# Mutations at the interface of a minibinder with a Rotaria globin-sensor protein

The target was a globin-sensor domain-containing protein from Rotaria, or possibly one domain of it: MIMAEHIDNDRLQNEIHYRFDYFSKLINFTTEAVTALNTFASAALPVIPDIVDSVYRKVFQYDDTKNYFIIHNENLSLESAPVAYRRDMLSGYFKRVLLQREWANEFLAYISTVGRMHTNKSLLIEAVWSNESLGGNIKRSILLALNKVFRIQSDLFLMDYLESSQDNSSTPTTFHEKGKCICS

The starting design was a 68-residue minibinder: DEIRERLREIAEAFEDGELSSRELFRFLSSLSDDELLLFGKVMPEVDEDEESELIFIYDMVVFNRFLD

The predicted pose of the binder on its target:
Amino acid sequence: MIMAEHIDNDRLQNEIHYRFDYFSKLINFTTEAVTALNTFASAALPVIPDIVDSVYRKVFQYDDTKNYFIIHNENLSLESAPVAYRRDMLSGYFKRVLLQREWANEFLAYISTVGRMHTNKSLLIEAVWSNESLGGNIKRSILLALNKVFRIQSDLFLMDYLESSQDNSSTPTTFHEKGKCICS
Amino acid sequence: DEIRERLREIAEAFEDGELSSRELFRFLSSLSDDELLLFGKVMPEVDEDEESELIFIYDMVVFNRFLD
Repeated sequence: MIMAEHIDNDRLQNEIHYRFDYFSKLINFTTEAVTALNTFASAALPVIPDIVDSVYRKVFQYDDTKNYFIIHNENLSLESAPVAYRRDMLSGYFKRVLLQREWANEFLAYISTVGRMHTNKSLLIEAVWSNESLGGNIKRSILLALNKVFRIQSDLFLMDYLESSQDNSSTPTTFHEKGKCICS
Repeated sequence: DEIRERLREIAEAFEDGELSSRELFRFLSSLSDDELLLFGKVMPEVDEDEESELIFIYDMVVFNRFLD
């Protein structure tokens, strides 16, 4: 007789590590996947600047989105020191996801503050596929691991997004908008 | 403005350690486009050679909202 594993719904909804452990088992995200990501990290490092450039180019293409990055009246260009610093932080995020060996509480808290990994997925896939020193089986393992990372980050983002955007009842800690409480 | 002061208070609470990184991310994600833009204007200034988790989280919220 096979007994189904008991799932604590309160912990599933409220504890990131409990939710991650459950979801990891569901999608088979194991140490093999982490090892594949770590193996790819060296090949990915030269591509990360291009990925970051792609993200910033999209944002700076339109005045409306570019305005969100103008902090304290500075004129921003892709060459300015404030933009260079923030690009370095985004690069560090991508590097950390690929290099992280233990997916434990501190790291899970870190990636949950980022939401979805908004990267140029085509550039990542191209970097894996075009690499001549990686064997075909290794490339397959890396692509499967990347897909699982995207699914994990989407699950964590969806959990936080649904709580913040679908909150139709009152909550005492949310903001107001022109005399109307959105948080309810 | 009231909303400007409230946003400044949130930024200060985070810098003082009274608000966790996840709580800040959820709060900023719930803001309207105009309120999010205003938050960028009221954040504390940071030295160029100093990492700012506040700015990083703000940037991630903006990316999540406007990039596919």

The site was largely helical. Binder helix 4 lay across a hydrophobic surface that included target Val55, Val59, Phe69 and Leu90, with Arg86 nearby. Helix 3 met target Tyr68, Ile71 and His72, while helix 2 reached target Phe157 and the acidic Asp160 and Glu163. All structures and effects on binding were computed, not measured. Each candidate was built from, and compared with, the best design so far, termed the parent.

## Glu35→Phe, Leu37→Ile and Leu67→Thr

In helix 3, Glu35 had no stable partner and Leu37 rested against target Asn67 and Tyr68. In helix 4, Leu67 met target Lys58 and Val59. Predicted affinity went down, and the parent was kept. No reliable binding mode emerged. The smaller, polar threonine may have covered Val59 poorly, although its effect was not isolated.

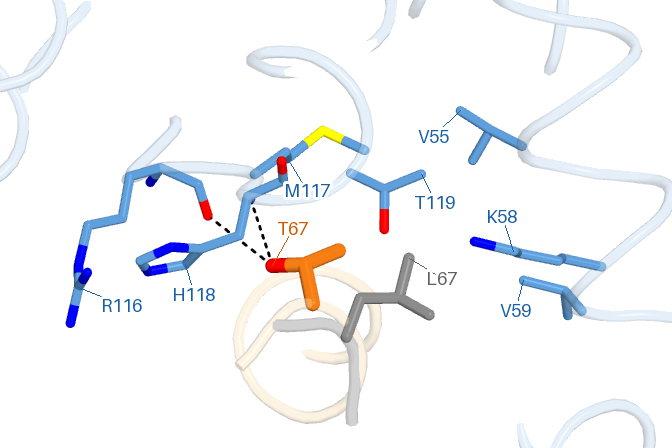
Leu67→Thr near target Val55, Lys58 and Val59, with the old side chain gray, the new one orange and target residues blue. Each close-up shows one of several predicted models, with close polar atoms joined by dashes; only those that persist from model to model count as bonds in the text.

## Leu36→Asp, Lys41→Tyr and Asp59→Asn

Leu36 contacted target Tyr68, and Lys41 grazed His72. Asp59, in helix 4, lay against target Phe69 and formed a salt bridge with Arg86. The computed verdict was a severely impaired binder, which was discarded. It could not be placed with confidence. Neutralizing the salt bridge or putting a carboxylate against the Tyr68 ring could each have contributed.

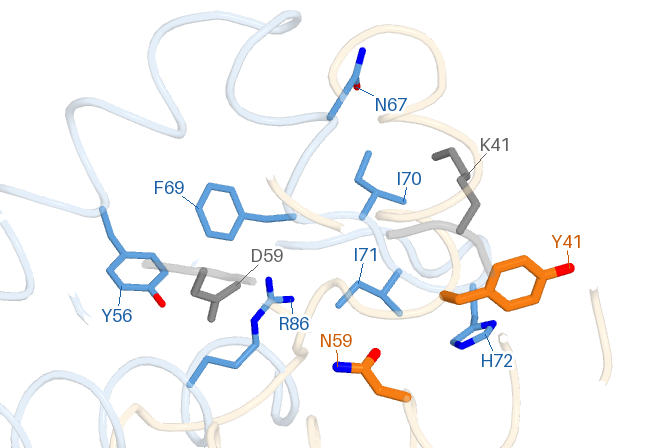
Lys41→Tyr and Asp59→Asn, superimposed on the parent's pose, with target Phe69, His72 and Arg86.

## Phe25→His, Ser52→Met and Asp59→Gln

Phe25, in helix 2, nestled among target Thr113, Val114 and Phe157. Loop residue Ser52 made a backbone hydrogen bond to target Tyr85, and Asp59 paired with Arg86. Relative to the parent, predicted affinity decreased sharply, and the mutations were dropped. The pose was uncertain, but glutamine lacks the charge that complemented Arg86, and histidine probably suited the greasy patch less than phenylalanine.

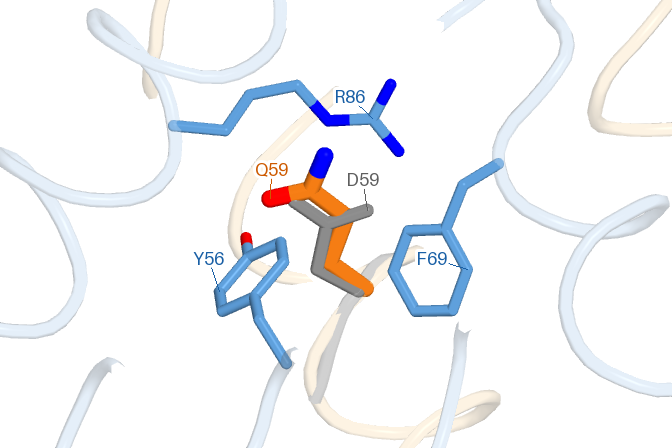
Asp59→Gln, superimposed on the parent's pose, with target Tyr56, Phe69 and Arg86.

## Leu37→Phe and Asp59→Thr

These mutations replaced the leucine beside target Tyr68 and the aspartate facing target Arg86. Modelled affinity went far down, so the parent stood. Again the binding mode was unresolved. Every candidate with a neutral residue at position 59 had fared very poorly, suggesting that the charge mattered, though each carried other mutations.

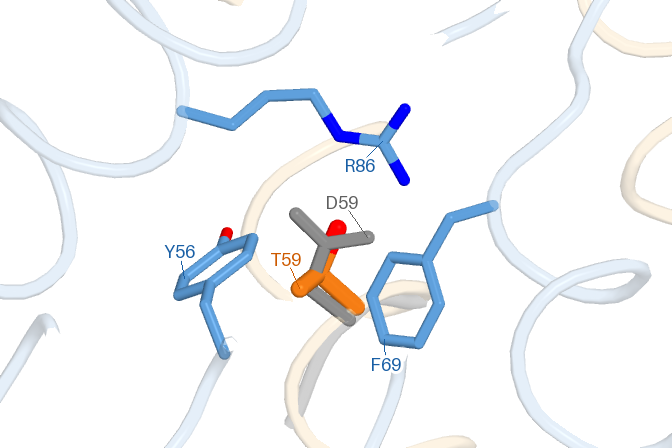
Asp59→Thr, superimposed on the parent's pose, with target Tyr56, Phe69 and Arg86.

## Pro44→Gly

Pro44, in helix 3, only brushed target His72. The predicted verdict was an improved binder, which became the parent. Gly44 made only glancing contact with target Ile71 and His72, too little to explain the gain. Removing the rigid proline ring may have let the backbone settle against this target loop.

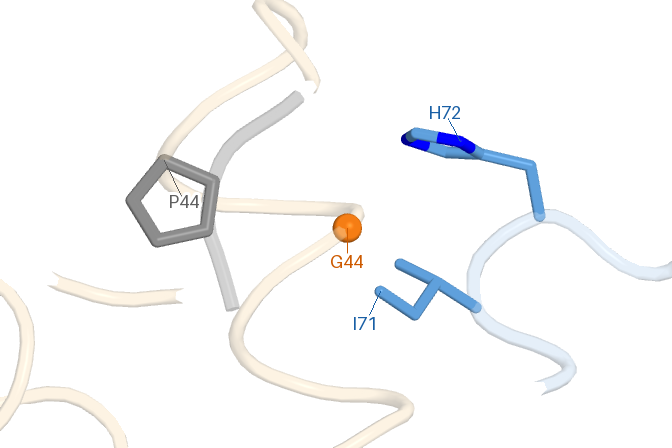
Pro44→Gly beside target Ile71 and His72, with the old binder superimposed on the new pose.

## Ile10→Val and Phe63→Ile

Ile10, in helix 1, had no lasting target contact. Phe63, in helix 4, sat among target Val55, Tyr56, Val59, Phe69, Leu90 and His118. Predicted affinity was roughly maintained, and the parent was retained. Ile63 still reached target Val55, Tyr56, Phe69 and His118, while binder Asp59 gained a hydrogen bond to Tyr56. A smaller hydrophobic residue apparently sufficed.

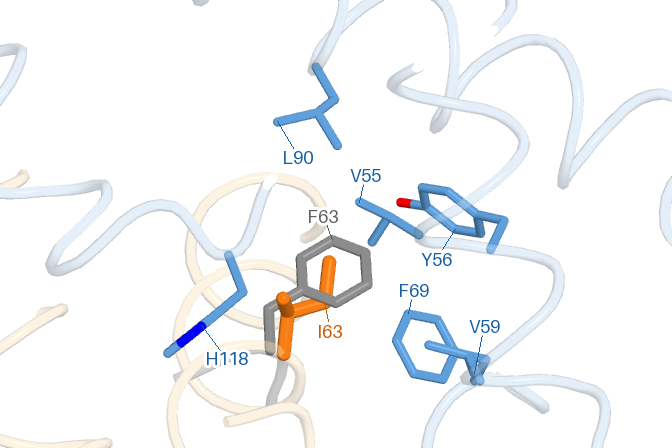
Phe63→Ile among target Val55, Tyr56, Val59, Phe69, Leu90 and His118.

## Leu37→Arg

Leu37, which leaned on target Asn67 and Tyr68, was mutated alone. Computed affinity went down, and leucine stayed. Arg37 kept the Tyr68 contact and formed a salt bridge with target Asp64, while binder Phe27 picked up target Phe175. In this parent, the new ion pair seemingly did not make up for leucine's packing.

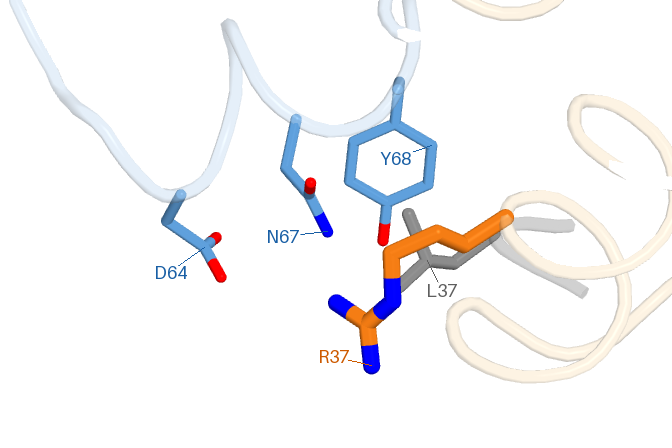
Leu37→Arg with target Asp64, Asn67 and Tyr68.

## Phe63→Ile

Phe63, in the pocket around target Val55 and Phe69, was now changed by itself. The modelled verdict was an essentially equivalent binder, which was not adopted. Ile63 contacted only target Val55 and Tyr56, suggesting that the ring's wider reach was dispensable.

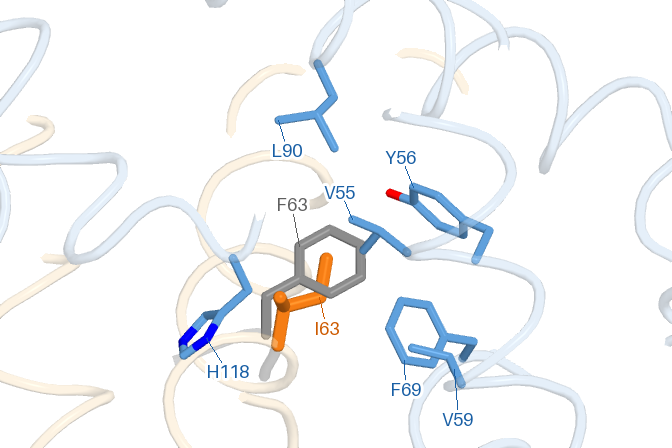
Phe63→Ile with target Val55, Tyr56, Val59, Phe69, Leu90 and His118.

## Glu23→Arg and Glu48→Ile

Glu23, in helix 2, skimmed target Pro172, and loop residue Glu48 lightly touched target His72. Predicted affinity increased over the parent's, and both mutations were carried forward. Neither new residue held a stable contact, leaving the gain unexplained. Lowering the binder's considerable negative charge may have helped near acidic parts of the target.

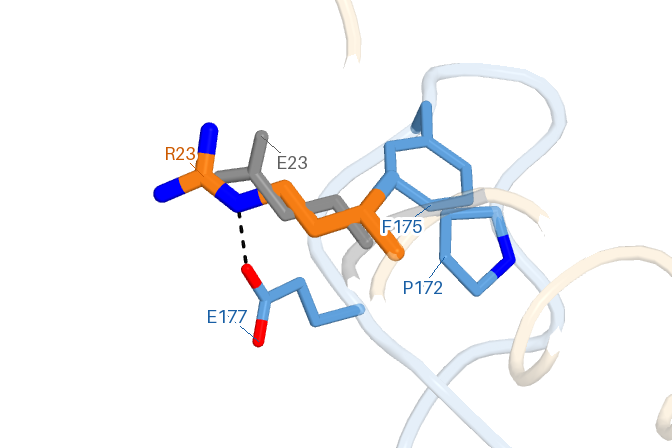
Glu23→Arg with target Pro172, Phe175 and Glu177.

## Asp16→Arg and Leu37→Arg

Asp16, in helix 1, had no regular partner, and Leu37 still met target Asn67 and Tyr68. Expected affinity went down, and neither mutation was kept. Arg16 remained unengaged. Arg37 preserved leucine's contacts and hydrogen-bonded to the backbone of target Asn67 and Ile70. The binder shifted, and its Leu19 met target Ile182. Once more, added contacts did not translate into a better prediction.

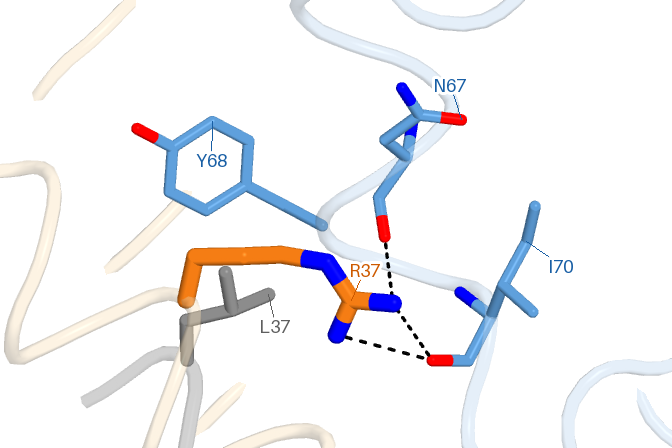
Leu37→Arg with target Asn67, Tyr68 and Ile70.

## Glu9→Arg, Val62→Leu and Asp68→Asn

Glu9, in helix 1, lacked a steady contact. Val62, in helix 4, lay against target Tyr68 and Phe69, and terminal Asp68 brushed target His118 and Thr119. The computed verdict was an improved binder, and it became the parent.

The mutated positions kept their partners, but the pose moved. Binder Arg22 reached target Ser112, and binder Ile48 made a backbone hydrogen bond to His72. Binder Arg26 met target Phe157 while losing its salt bridge to Glu163. The larger leucine may have fitted the aromatic pair more fully, or removing further acidic residues may have helped.

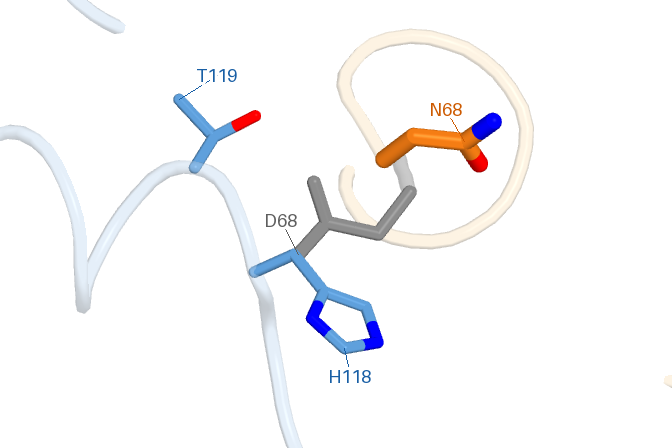
Asp68→Asn with target His118 and Thr119.

## Ile3→Trp and Leu37→Ile

Ile3, in helix 1, made no consistent contact, whereas Leu37 touched target Asn67 and Tyr68. Against the parent, predicted affinity decreased greatly, and the candidate was rejected. Trp3 grazed target Lys180, and Ile37 kept only Tyr68. Binder Asp33 exchanged its backbone hydrogen bond to Tyr68 for packing, and binder Ile48 and Glu50 lost hydrogen bonds to target His72. Either the bulky tryptophan or the β-branched isoleucine could have disturbed this edge of the interface.

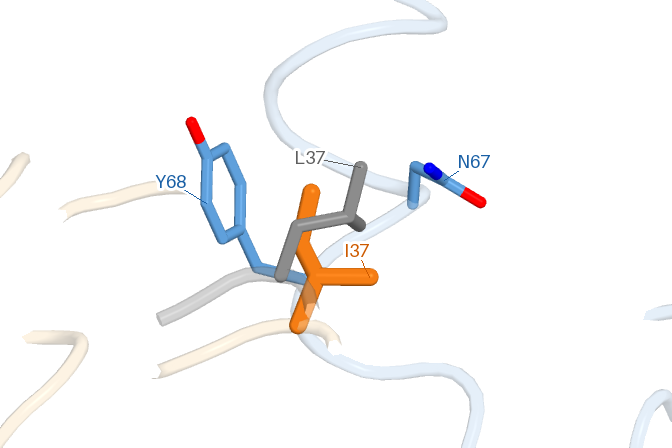
Leu37→Ile with target Asn67 and Tyr68.

## Leu37→Arg and Ile57→Leu

Leu37 again started against target Asn67 and Tyr68, while Ile57, in helix 4, had no persistent partner. Predicted affinity went up, and both mutations entered the parent. Arg37 lay against target Tyr68, and Leu57 just reached Thr113. Binder Ser21 and Arg22 lost packing against target Thr113 and Ser112, respectively, and Glu50 lost its hydrogen bond to His72.

These contacts did not explain the gain. Since Arg37 had featured in poorer candidates earlier, the helix-favoring Leu57 or the altered parent may have made the difference.

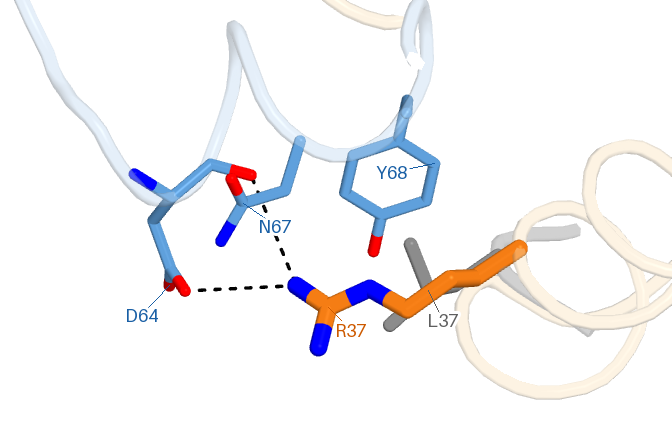
Leu37→Arg beside target Asp64, Asn67 and Tyr68.

## Arg23→Tyr and Phe66→Glu

Arg23 lightly touched target Glu163 and Asn168, and Phe66, in helix 4, covered target Thr65 and Tyr68. The predicted verdict was a severely impaired binder, so the parent remained. No dependable pose was found. Replacing an aromatic ring with a carboxylate against Tyr68 was a plausible cause, although a role for Tyr23 could not be excluded.

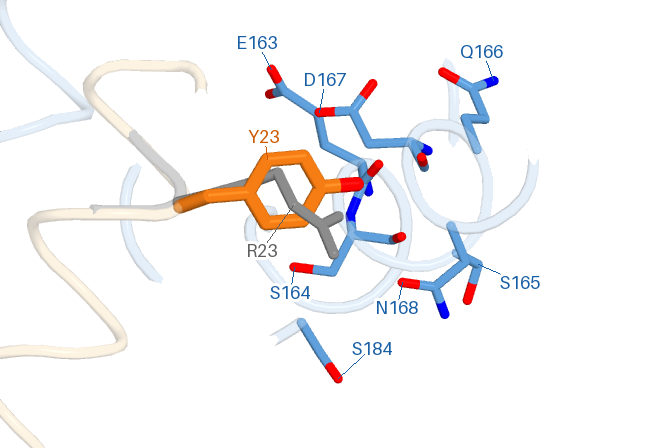
Arg23→Tyr, superimposed on the parent's pose, with target Glu163, Asp167 and Asn168.

## Phe63→Ile

In this parent, Phe63 contacted target Val55, Tyr56, Val59, Phe69, Leu90 and Met117. Modelled affinity was approximately maintained, and phenylalanine was kept. Ile63 retained only Val55 and Tyr56. Binder Phe25, Leu36 and Glu50 gained packing against target Gly115, Tyr68 and His72, respectively, while Arg22 lost a hydrogen bond to Ser112. The pocket again appeared to accept either hydrophobic residue.

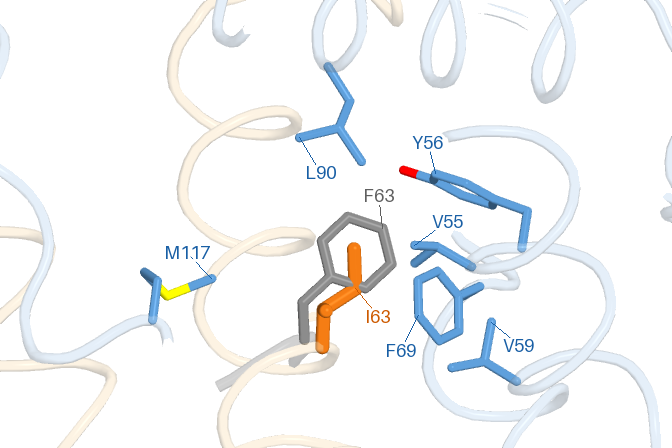
Phe63→Ile among target Val55, Tyr56, Val59, Phe69, Leu90 and Met117.

## The resulting design and the target's preferences

The best design, predicted to bind far better than the start, had the sequence: DEIRERLRRIAEAFEDGELSSRRLFRFLSSLSDDELRLFGKVMGEVDIDEESELIFLYDMVLFNRFLN

It carried Glu9→Arg, Glu23→Arg, Leu37→Arg, Pro44→Gly, Glu48→Ile, Ile57→Leu, Val62→Leu and Asp68→Asn. Only Pro44→Gly had shown a predicted benefit in isolation.

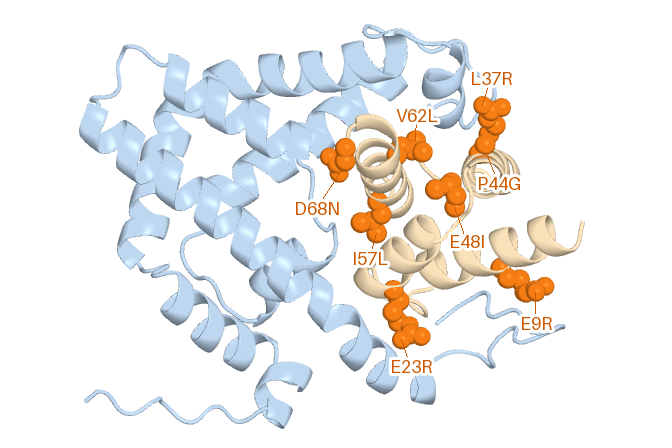
The final complex, with the target pale blue, the binder pale orange and side chains that differ from the start as orange spheres.

The predictions favored a hydrophobic face on helix 4. Binder Ile55, Phe56 and Met60 covered target Ile71, Met89, Leu90 and Tyr93. Binder Tyr58, Leu62 and Phe66 surrounded target Tyr68, and Leu67 met Val59. Position 63 accepted phenylalanine or isoleucine. Complementary charges accompanied this face, with binder Asp59 opposite target Arg86, and binder Arg22 and Arg26 at the Asp160 and Glu163 patch, beside the aromatic binder residue Phe25.

At the periphery, the predictions favored glycine over proline at position 44 and, more tentatively, fewer acidic residues. Arginine at position 37 fared differently with context. The changes to avoid, all inferred from combined mutations, were neutralizing Asp59, placing isoleucine at position 37, and putting polar or charged side chains in place of Phe25, Leu36, Phe66 or Leu67.